# Designing an antibody against a clostridial HEPN domain-containing protein

Target, a HEPN domain-containing protein from Clostridia: MDNLEVFKYRKDALFELIKEAFIEATKAHELLFKEPNGKQNEIIAALYLNKAISLMSAARSLYLSNYEILMRQEIENIFHTFNVFESEFLSNISTGHSHQWTDLEFLKFKESVETFIV

Starting antibody Fv, with the heavy and light chains each numbered sequentially: VH: QVHLVQSGAEVKEPGSSVTVSCKASGGSLRKHIVSWVRQAPGQGLEWMGGIIPLSGRATSAQRFQGRVTFTADESTTTVYMDLSSLRSDDTAVYYCAREIYYRSGELYDDDDDDEESWGQGTLVTVSS VL: EIVMTQSPATLSLSSGERATLSCRASRSVGSNLAWYQQKPGQAPRLLIYDASGRATGFSARFAGSGSGTEFTLTISSLQSEDSAIYYCQQESRFYLSTFGQGTKVEIK

Structure prediction before any mutation:
């Protein structure tokens, strides 16, 4: 396998992990916003967020292991916006921080993924 | 440094509507929460609601639901507050403010995210 | 709606004294509380965020504390430029934002 084929394969694997994480983060966000006053819904939404966290951790490991060939500022931004969204999501369910902040940070993460990965 | 400039003072009749604009220069409103606060003469601050221009999603205080609408223009450099069915106790100075994120000790995003900014205020007088 | 109650209504002190302002929420707001300073003819300025974080541009003389329903703003050595009205504001999940009625701080 030549260097171009290795690059394309590793890039595609990274992007698939990020897309899957985005799907799970979207489920977490939608559930939290649609029914924000239910404890059961908070637990289920947190489970979706945890799936997104696991996928983003796998994506981060792949990215760092291949940093020399995969490094892009757009990918750094995806990881950063996800971390801030995760922090606000957890603040919302643990300390009661306003849903507006969780929504804002989700929208930033969503934009970072959709602008670069589609 | 962002500056918020609001539209000029207005005198309105009861039952009419008013639109107050809030335009940013030197920064952006797009990836922020913009809140609206009013202050009747000699009175305290009253939160009216807020908008996220990136999505157009807005919330309003319950006492204003059905009467207030928050919007943003396509460029997300101007936000608007529309208040309808005006009455004399709506006489107040109306402020817009761009909120700053301080939580978790993390500040990410653009260079223009690091400071709160308030408009100069817009006096709306509703004649009795 | 969460009612925010501030005390005292007016606080008159000499320069250099310690000012203590109280804010009580009708229900727990966790640490989701801000303090604002407003001088005559001006828009408010964010002073304290998240109960205890100090905003850029304010000296260490200003300190916020508290959680749940009871919050305090302390000005450790009152100066003439601190003469203003101070408002607390809560921002919690299921109760939209509300302000307290304000505490006027004045120098004798």
């Amino acid at each position: 396998m030549d260097n171009l084929e290795v690059f394309k394969y590793r890039k595609d694997a990274l992007f698939e992990l990020i897309k899957e994480a985005f799907i799970e983060a979207t489920k977490a966000h939608e559930l939290l916003f649609k029914e924000p006053n239910g404890k059961q819904n908070e637990i289920i939404a947190a489970l979706y967020l945890n799936k997104a966290i696991s996928l983003m951790s796998a994506a981060r490991s792949l990215y760092l292991s291949n940093y020399e060939i995969l490094m892009r500022q757009e990918i750094e931004n995806i990881f950063h916006t996800f971390n801030v969204f995760e922090s606000e999501f957890l603040s919302n369910i643990s300390t009661g921080h306003s849903h507006q902040w969780t929504d804002l940070e989700f929208l930033k993460f969503k934009e970072s993924v959709e602008t670069f990965i589609v | 440094q962002v500056h918020l400039v609001q539209s000029g003072a207005e005198v309105k009749e009861p039952g009419s509507s008013v639109t107050v604009s809030c335009k940013a220069s030197g920064g952006s409103l797009r990836k922020h929460i913009v809140s609206w606060v009013r202050q009747a003469p000699g009175q305290g601050l009253e939160w009216m609601g807020g908008i996220i221009p990136l999505s157009g999603r807005a919330t309003s205080a319950q006492r204003f639901q059905g009467r207030v609408t928050f919007t943003a223009d396509e460029s997300t450099t101007t936000v608007y507050m529309d208040l309808s069915s005006l009455r004399s106790d709506d006489t107040a100075v109306y402020y817009c403010a761009r909120e700053i994120y301080y939580r978790s000790g993390e500040l990410y995003d653009d260079d223009d995210d690091d400071e709160e900014s308030w408009g100069q205020g817009t006096l709306v007088t509703v004649s009795s | 709606e969460i009612v925010m109650t501030q005390s005292p209504a007016t606080l008159s002190l000499s320069s250099g004294e310690r000012a203590t302002l109280s804010c009580r929420a009708s229900r727990s707001v966790g640490s989701n509380l801000a303090w604002y300073q407003q001088k005559p003819g001006q828009a408010p300025r964010l002073l304290i965020y998240d109960a205890s974080g100090r905003a850029t541009g304010f000296s260490a003389r200003f300190a916020g504390s508290g959680s749940g329903t009871e919050f305090t703003l302390t000005i450790s050595s009152l100066q003439s430029e601190d003469s203003a009205i101070y408002y607390c504001q809560q921002e919690s999940r299921f109760y939209l934002s509300t302000f307290g009625q304000g505490t006027k701080v004045e120098i004798k």

All structures and changes in binding described here come from computation, not experiment.

## Trial 1

What does heavy L54P + light F94L do to the starting design?

Prediction: The variant is predicted to bind far more weakly, so the starting design remains the current lead. In the lead, heavy L54 in CDR-H2 rests against target L107, and light F94 in CDR-L3 against target N37. The variant has no reliable pose. Proline may distort its loop, or leucine may replace the aromatic ring poorly.

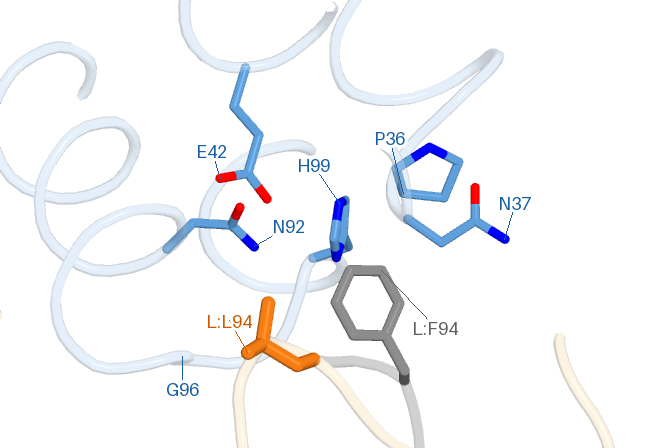
Light F94L near target N37 and H99, overlaid on the earlier pose, with the old side chain gray, the new one orange and target residues blue. Dashes in these pictures mark polar contacts in a single prediction; only those that persist from model to model count as bonds in the text.

## Trial 2

How does heavy G50D + heavy L54I fare?

Prediction: The pair is computed to be highly unfavorable and is dropped. Heavy G50 in CDR-H2 only grazes target Q100, so aspartate may force bulk and charge into a tight space. Isoleucine could also fit target L107 less well than leucine. Without a dependable pose, both ideas remain tentative.

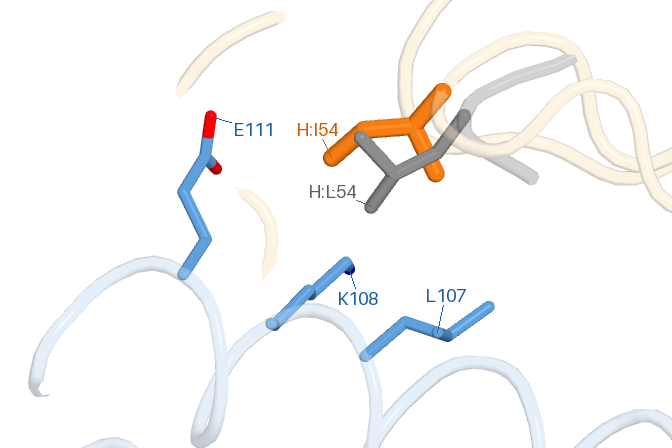
Heavy L54I with target L107, K108 and E111.

## Trial 3

What follows from heavy R103W?

Prediction: This edit is predicted to diminish binding, and arginine stays. From CDR-H3, it forms a salt bridge with target E88, hydrogen bonds to target S91 and H97, and packs against that histidine. Tryptophan merely brushes target S87 and E88, and light F94 loses target N37. This polar patch probably suits a flexible, charged side chain better than a bulky ring.

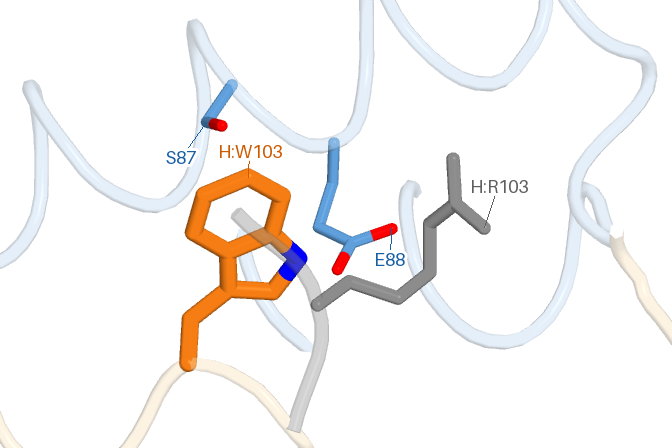
Heavy R103W with target S87 and E88, the old binder overlaid on the new pose.

## Trial 4

What is the effect of light G30H?

Prediction: Computed binding is essentially unchanged, and the edit is not kept. Histidine at this CDR-L1 position leans on target T95, which glycine hardly reaches. There seems to be room for a ring, but this contact brings no clear benefit.

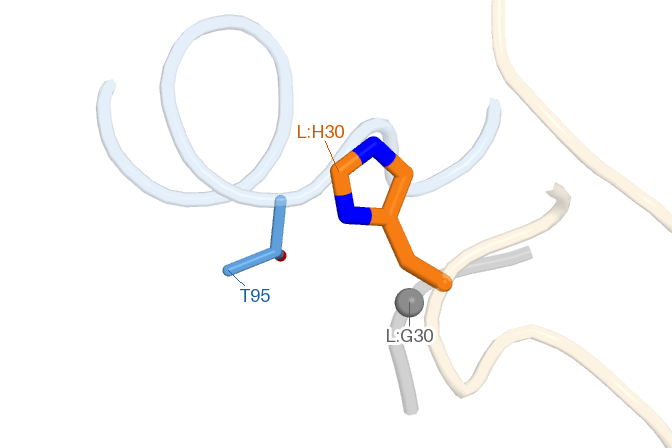
Light G30H with target T95.

## Trial 5

What happens with heavy R30S + light N32L?

Prediction: The variant is predicted to bind much more weakly and is discarded. Heavy R30 in CDR-H1 forms a salt bridge with target E111. Light N32 in CDR-L1 hydrogen bonds to the backbone of target T95 and G96 and lies against target H97. No trustworthy pose emerges, but serine lacks the charge and leucine's side chain cannot hydrogen bond, so either loss could matter.

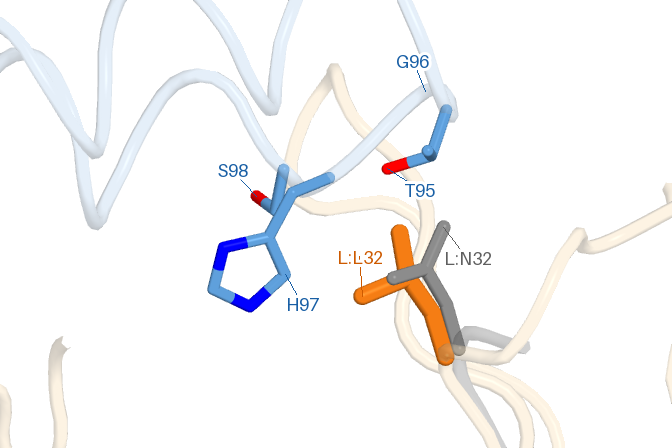
Light N32L with target T95, G96 and H97, overlaid on the earlier pose.

## Trial 6

How does heavy S55G + heavy Y102N fare?

Prediction: The pair is predicted to boost binding, and both edits enter the current lead. Glycine gives up most of serine's CDR-H2 contact with target L107, while heavy position 102 in CDR-H3 has no lasting target contact before or after. Heavy L54 gains target K108, but heavy R57 stops packing on target D103, and heavy Y101 loses target V84 and its hydrogen bond to target E88. These contacts do not explain the gain; altered loop shape might.

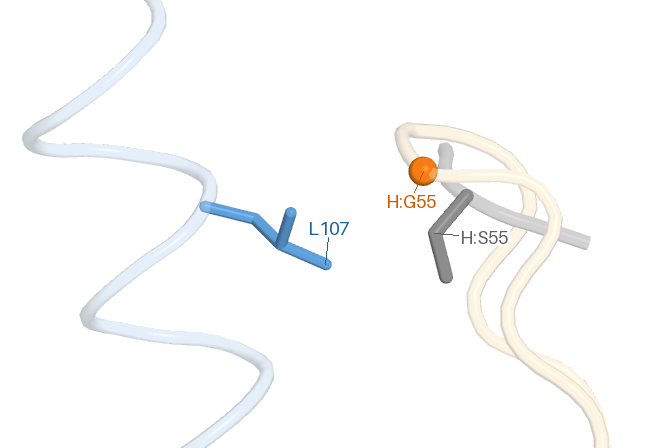
Heavy S55G with target L107.

## Trial 7

What does heavy I33L do?

Prediction: Predicted binding holds about level, so the lead keeps isoleucine. This CDR-H1 residue sits against target Q100, W101 and L104, and leucine retains the first two. New contacts elsewhere, including heavy L54 with target E111 and heavy Y101 with target W101, may offset the loss.

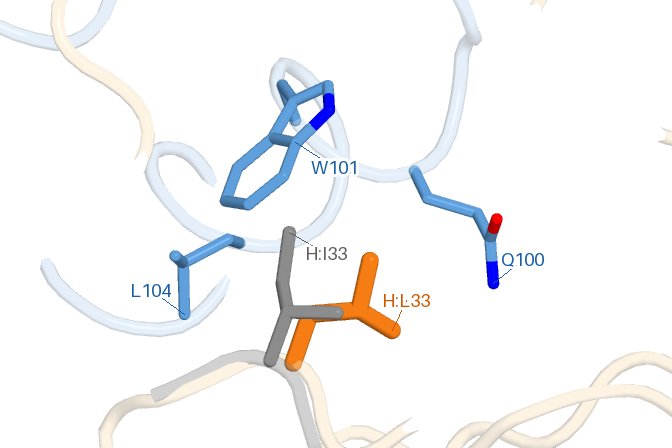
Heavy I33L with target Q100, W101 and L104.

## Trial 8

What follows from heavy Y108I?

Prediction: The edit is computed to be roughly neutral and is set aside. In CDR-H3, tyrosine lies against target H80, whereas isoleucine meets target W101. Heavy R103 regains its salt bridge with target E88, while heavy I33 loses target L104. These exchanges appear to balance.

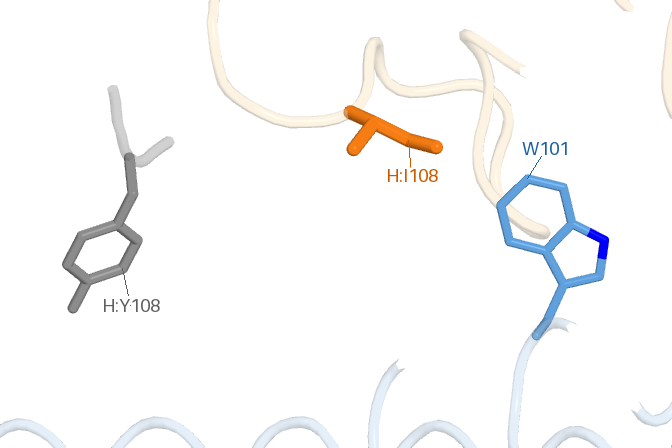
Heavy Y108I with target W101, the old binder overlaid on the new pose.

## Trial 9

What happens with heavy K31E + heavy T59N?

Prediction: Little change in binding is predicted, and the lead stands. In CDR-H1, glutamate keeps lysine's packing against target K108 but replaces the salt bridge to target E111 with a nearby like charge. In CDR-H2, asparagine loses threonine's faint contact with target Q100. The pose shifts, and new contacts may compensate: heavy E99 hydrogen bonds to target Q100, and heavy Y101 meets target W101 and L104.

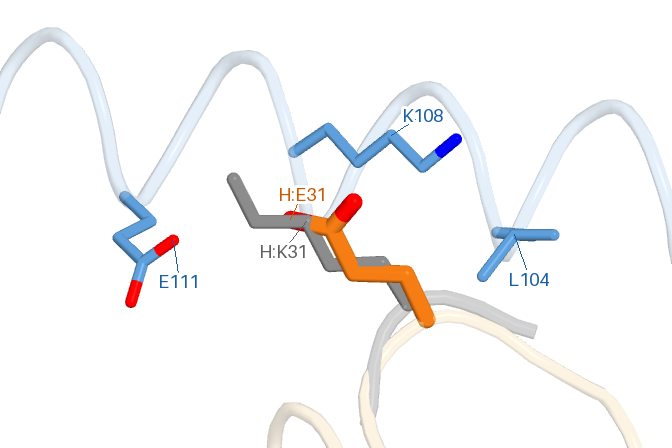
Heavy K31E with target L104, K108 and E111.

## Trial 10

What is the effect of heavy R57H + light G30Y?

Prediction: This variant is predicted to bind more tightly and becomes the current lead. In CDR-H2, histidine trades arginine's salt bridge with target D103 for a hydrogen bond and packing, while keeping contact with target L107. Light Y30 covers target T95 and G96, where glycine had no stable contact. Heavy R103 also recovers its salt bridge with target E88. A closer fit at either edited site could explain the gain.

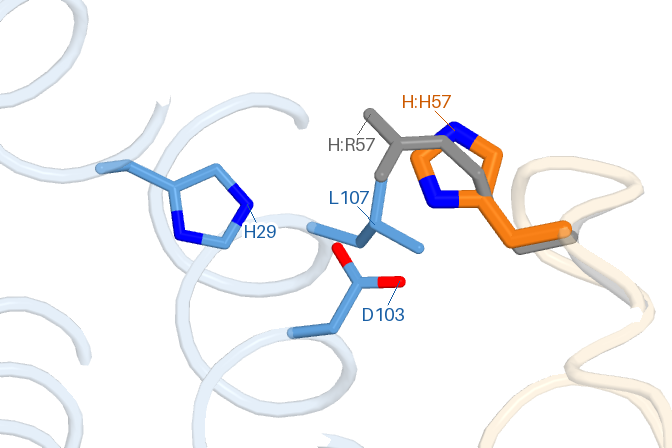
Heavy R57H with target H29, D103 and L107.

## Trial 11

What does heavy I52R + heavy E99D do?

Prediction: The pair is predicted to diminish binding sharply, and neither edit is kept. Heavy I52 in CDR-H2 nestles against target D103, L104 and L107. In a shifted pose, arginine instead meets target V84 and W101 and forms a salt bridge with target E88. In CDR-H3, the shorter aspartate loses glutamate's contact with target W101. Heavy K31, I33 and L54 also lose contacts, suggesting that the new salt bridge cannot make up for the disrupted fit.

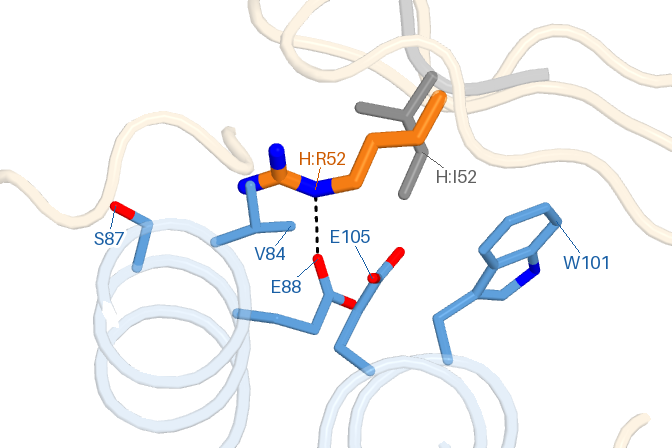
Heavy I52R with target V84, E88 and W101, the old binder overlaid on the new pose.

## Trial 12

How does heavy I33R + light Y95W fare?

Prediction: These edits are computed to be strongly unfavorable together, leaving the lead unchanged. Heavy I33 contacts target Q100, W101 and L104, while light Y95 in CDR-L3 rests on target H99 and Q100. The variant's pose is uncertain. Arginine may bury a charge on a largely nonpolar patch, or tryptophan may crowd its site.

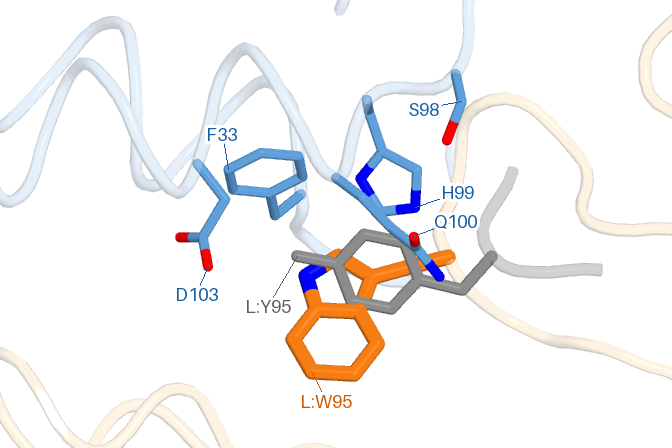
Light Y95W with target H99, Q100 and D103.

## Trial 13

What follows from heavy Y101H?

Prediction: Tighter binding is predicted, and this variant becomes the current lead. The CDR-H3 histidine preserves tyrosine's packing against target W101 and adds a hydrogen bond to target E105. Heavy L107 now meets target N83 and V84, and heavy Y108 hydrogen bonds to target E88, although light N32 loses target H97. The smaller polar ring probably suits this spot beside a glutamate and may help the loop settle.

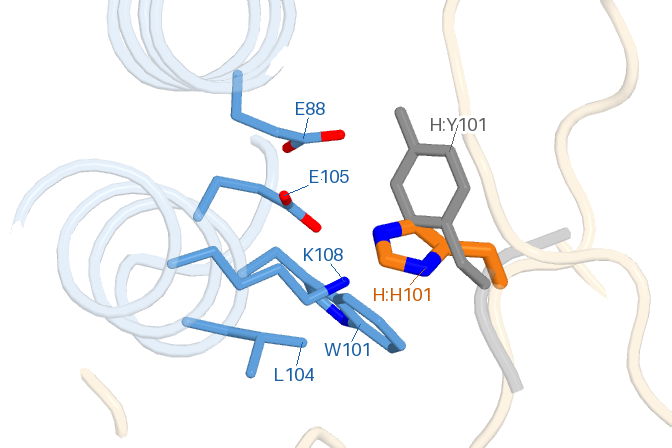
Heavy Y101H with target W101 and E105.

## Trial 14

What happens with heavy I33A + heavy D109S?

Prediction: The variant is predicted to bind more weakly and is not adopted. Like isoleucine, alanine touches target Q100 and W101, but it offers less nonpolar surface. In CDR-H3, serine loses aspartate's contact with target H80. Despite some gains elsewhere, the new contacts of heavy L107 with target N83 and heavy Y108 with target E88 disappear. Either smaller side chain could loosen the fit.

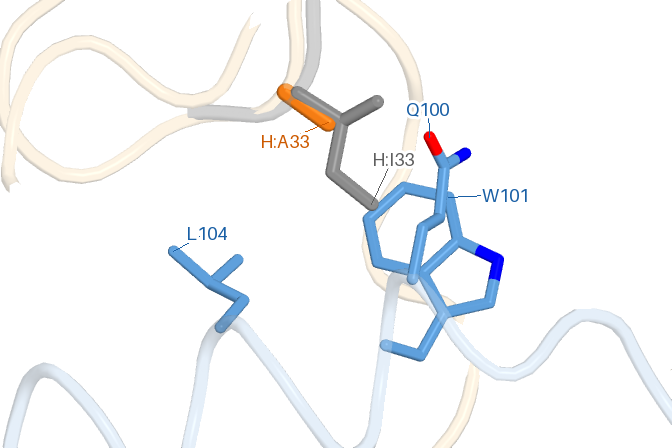
Heavy I33A with target Q100, W101 and L104.

## The final design

The best design comes from trial 13 and carries heavy S55G + R57H + Y101H + Y102N and light G30Y. It is predicted to bind far more tightly than the start, with a confidently modelled interface.

Final sequence: VH: QVHLVQSGAEVKEPGSSVTVSCKASGGSLRKHIVSWVRQAPGQGLEWMGGIIPLGGHATSAQRFQGRVTFTADESTTTVYMDLSSLRSDDTAVYYCAREIHNRSGELYDDDDDDEESWGQGTLVTVSS VL: EIVMTQSPATLSLSSGERATLSCRASRSVYSNLAWYQQKPGQAPRLLIYDASGRATGFSARFAGSGSGTEFTLTISSLQSEDSAIYYCQQESRFYLSTFGQGTKVEIK

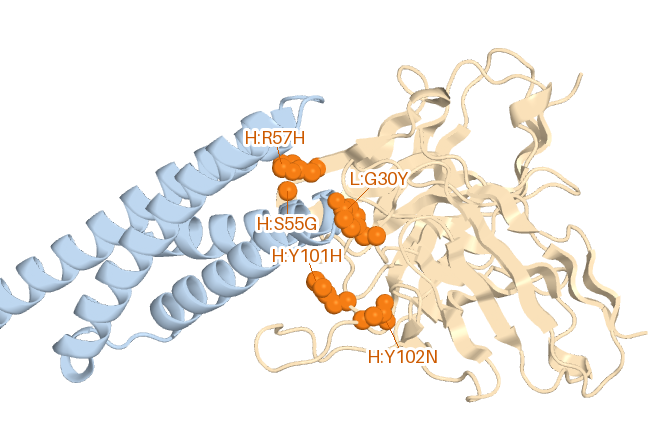
The final complex, with the target pale blue, the binder pale orange and side chains that differ from the start as orange spheres.

## What this target wants from a binder

Along the target helix from Q100 to E111, the predictions favor medium-sized nonpolar side chains at heavy 33, 52 and 54, covering target W101, L104 and L107. Heavy E99 also rests on target W101. Histidines at heavy 101 and 57 combine packing with hydrogen bonds to target E105 and D103, though only the first is tested alone. Heavy R30 and K31 pair with target E111, but the K31 salt bridge appears dispensable.

Around target H97, the predictions favor arginine over tryptophan at heavy 103. Nearby, light N32 hydrogen bonds to the backbone of target T95 and G96, and light Y30 covers them. Light R93, never edited, bridges to target E42 and hydrogen bonds to target N92, G96 and H99. Heavy L107, Y108 and D109 line the target helix from H80 to E88.

The predictions argue for caution with arginine at heavy 33 or 52, aspartate at heavy 50, replacing heavy L54, shrinking heavy I33 or D109, and removing the hydrogen bonds of light N32. Each of these warnings comes from a paired edit, so the partner edit may be responsible.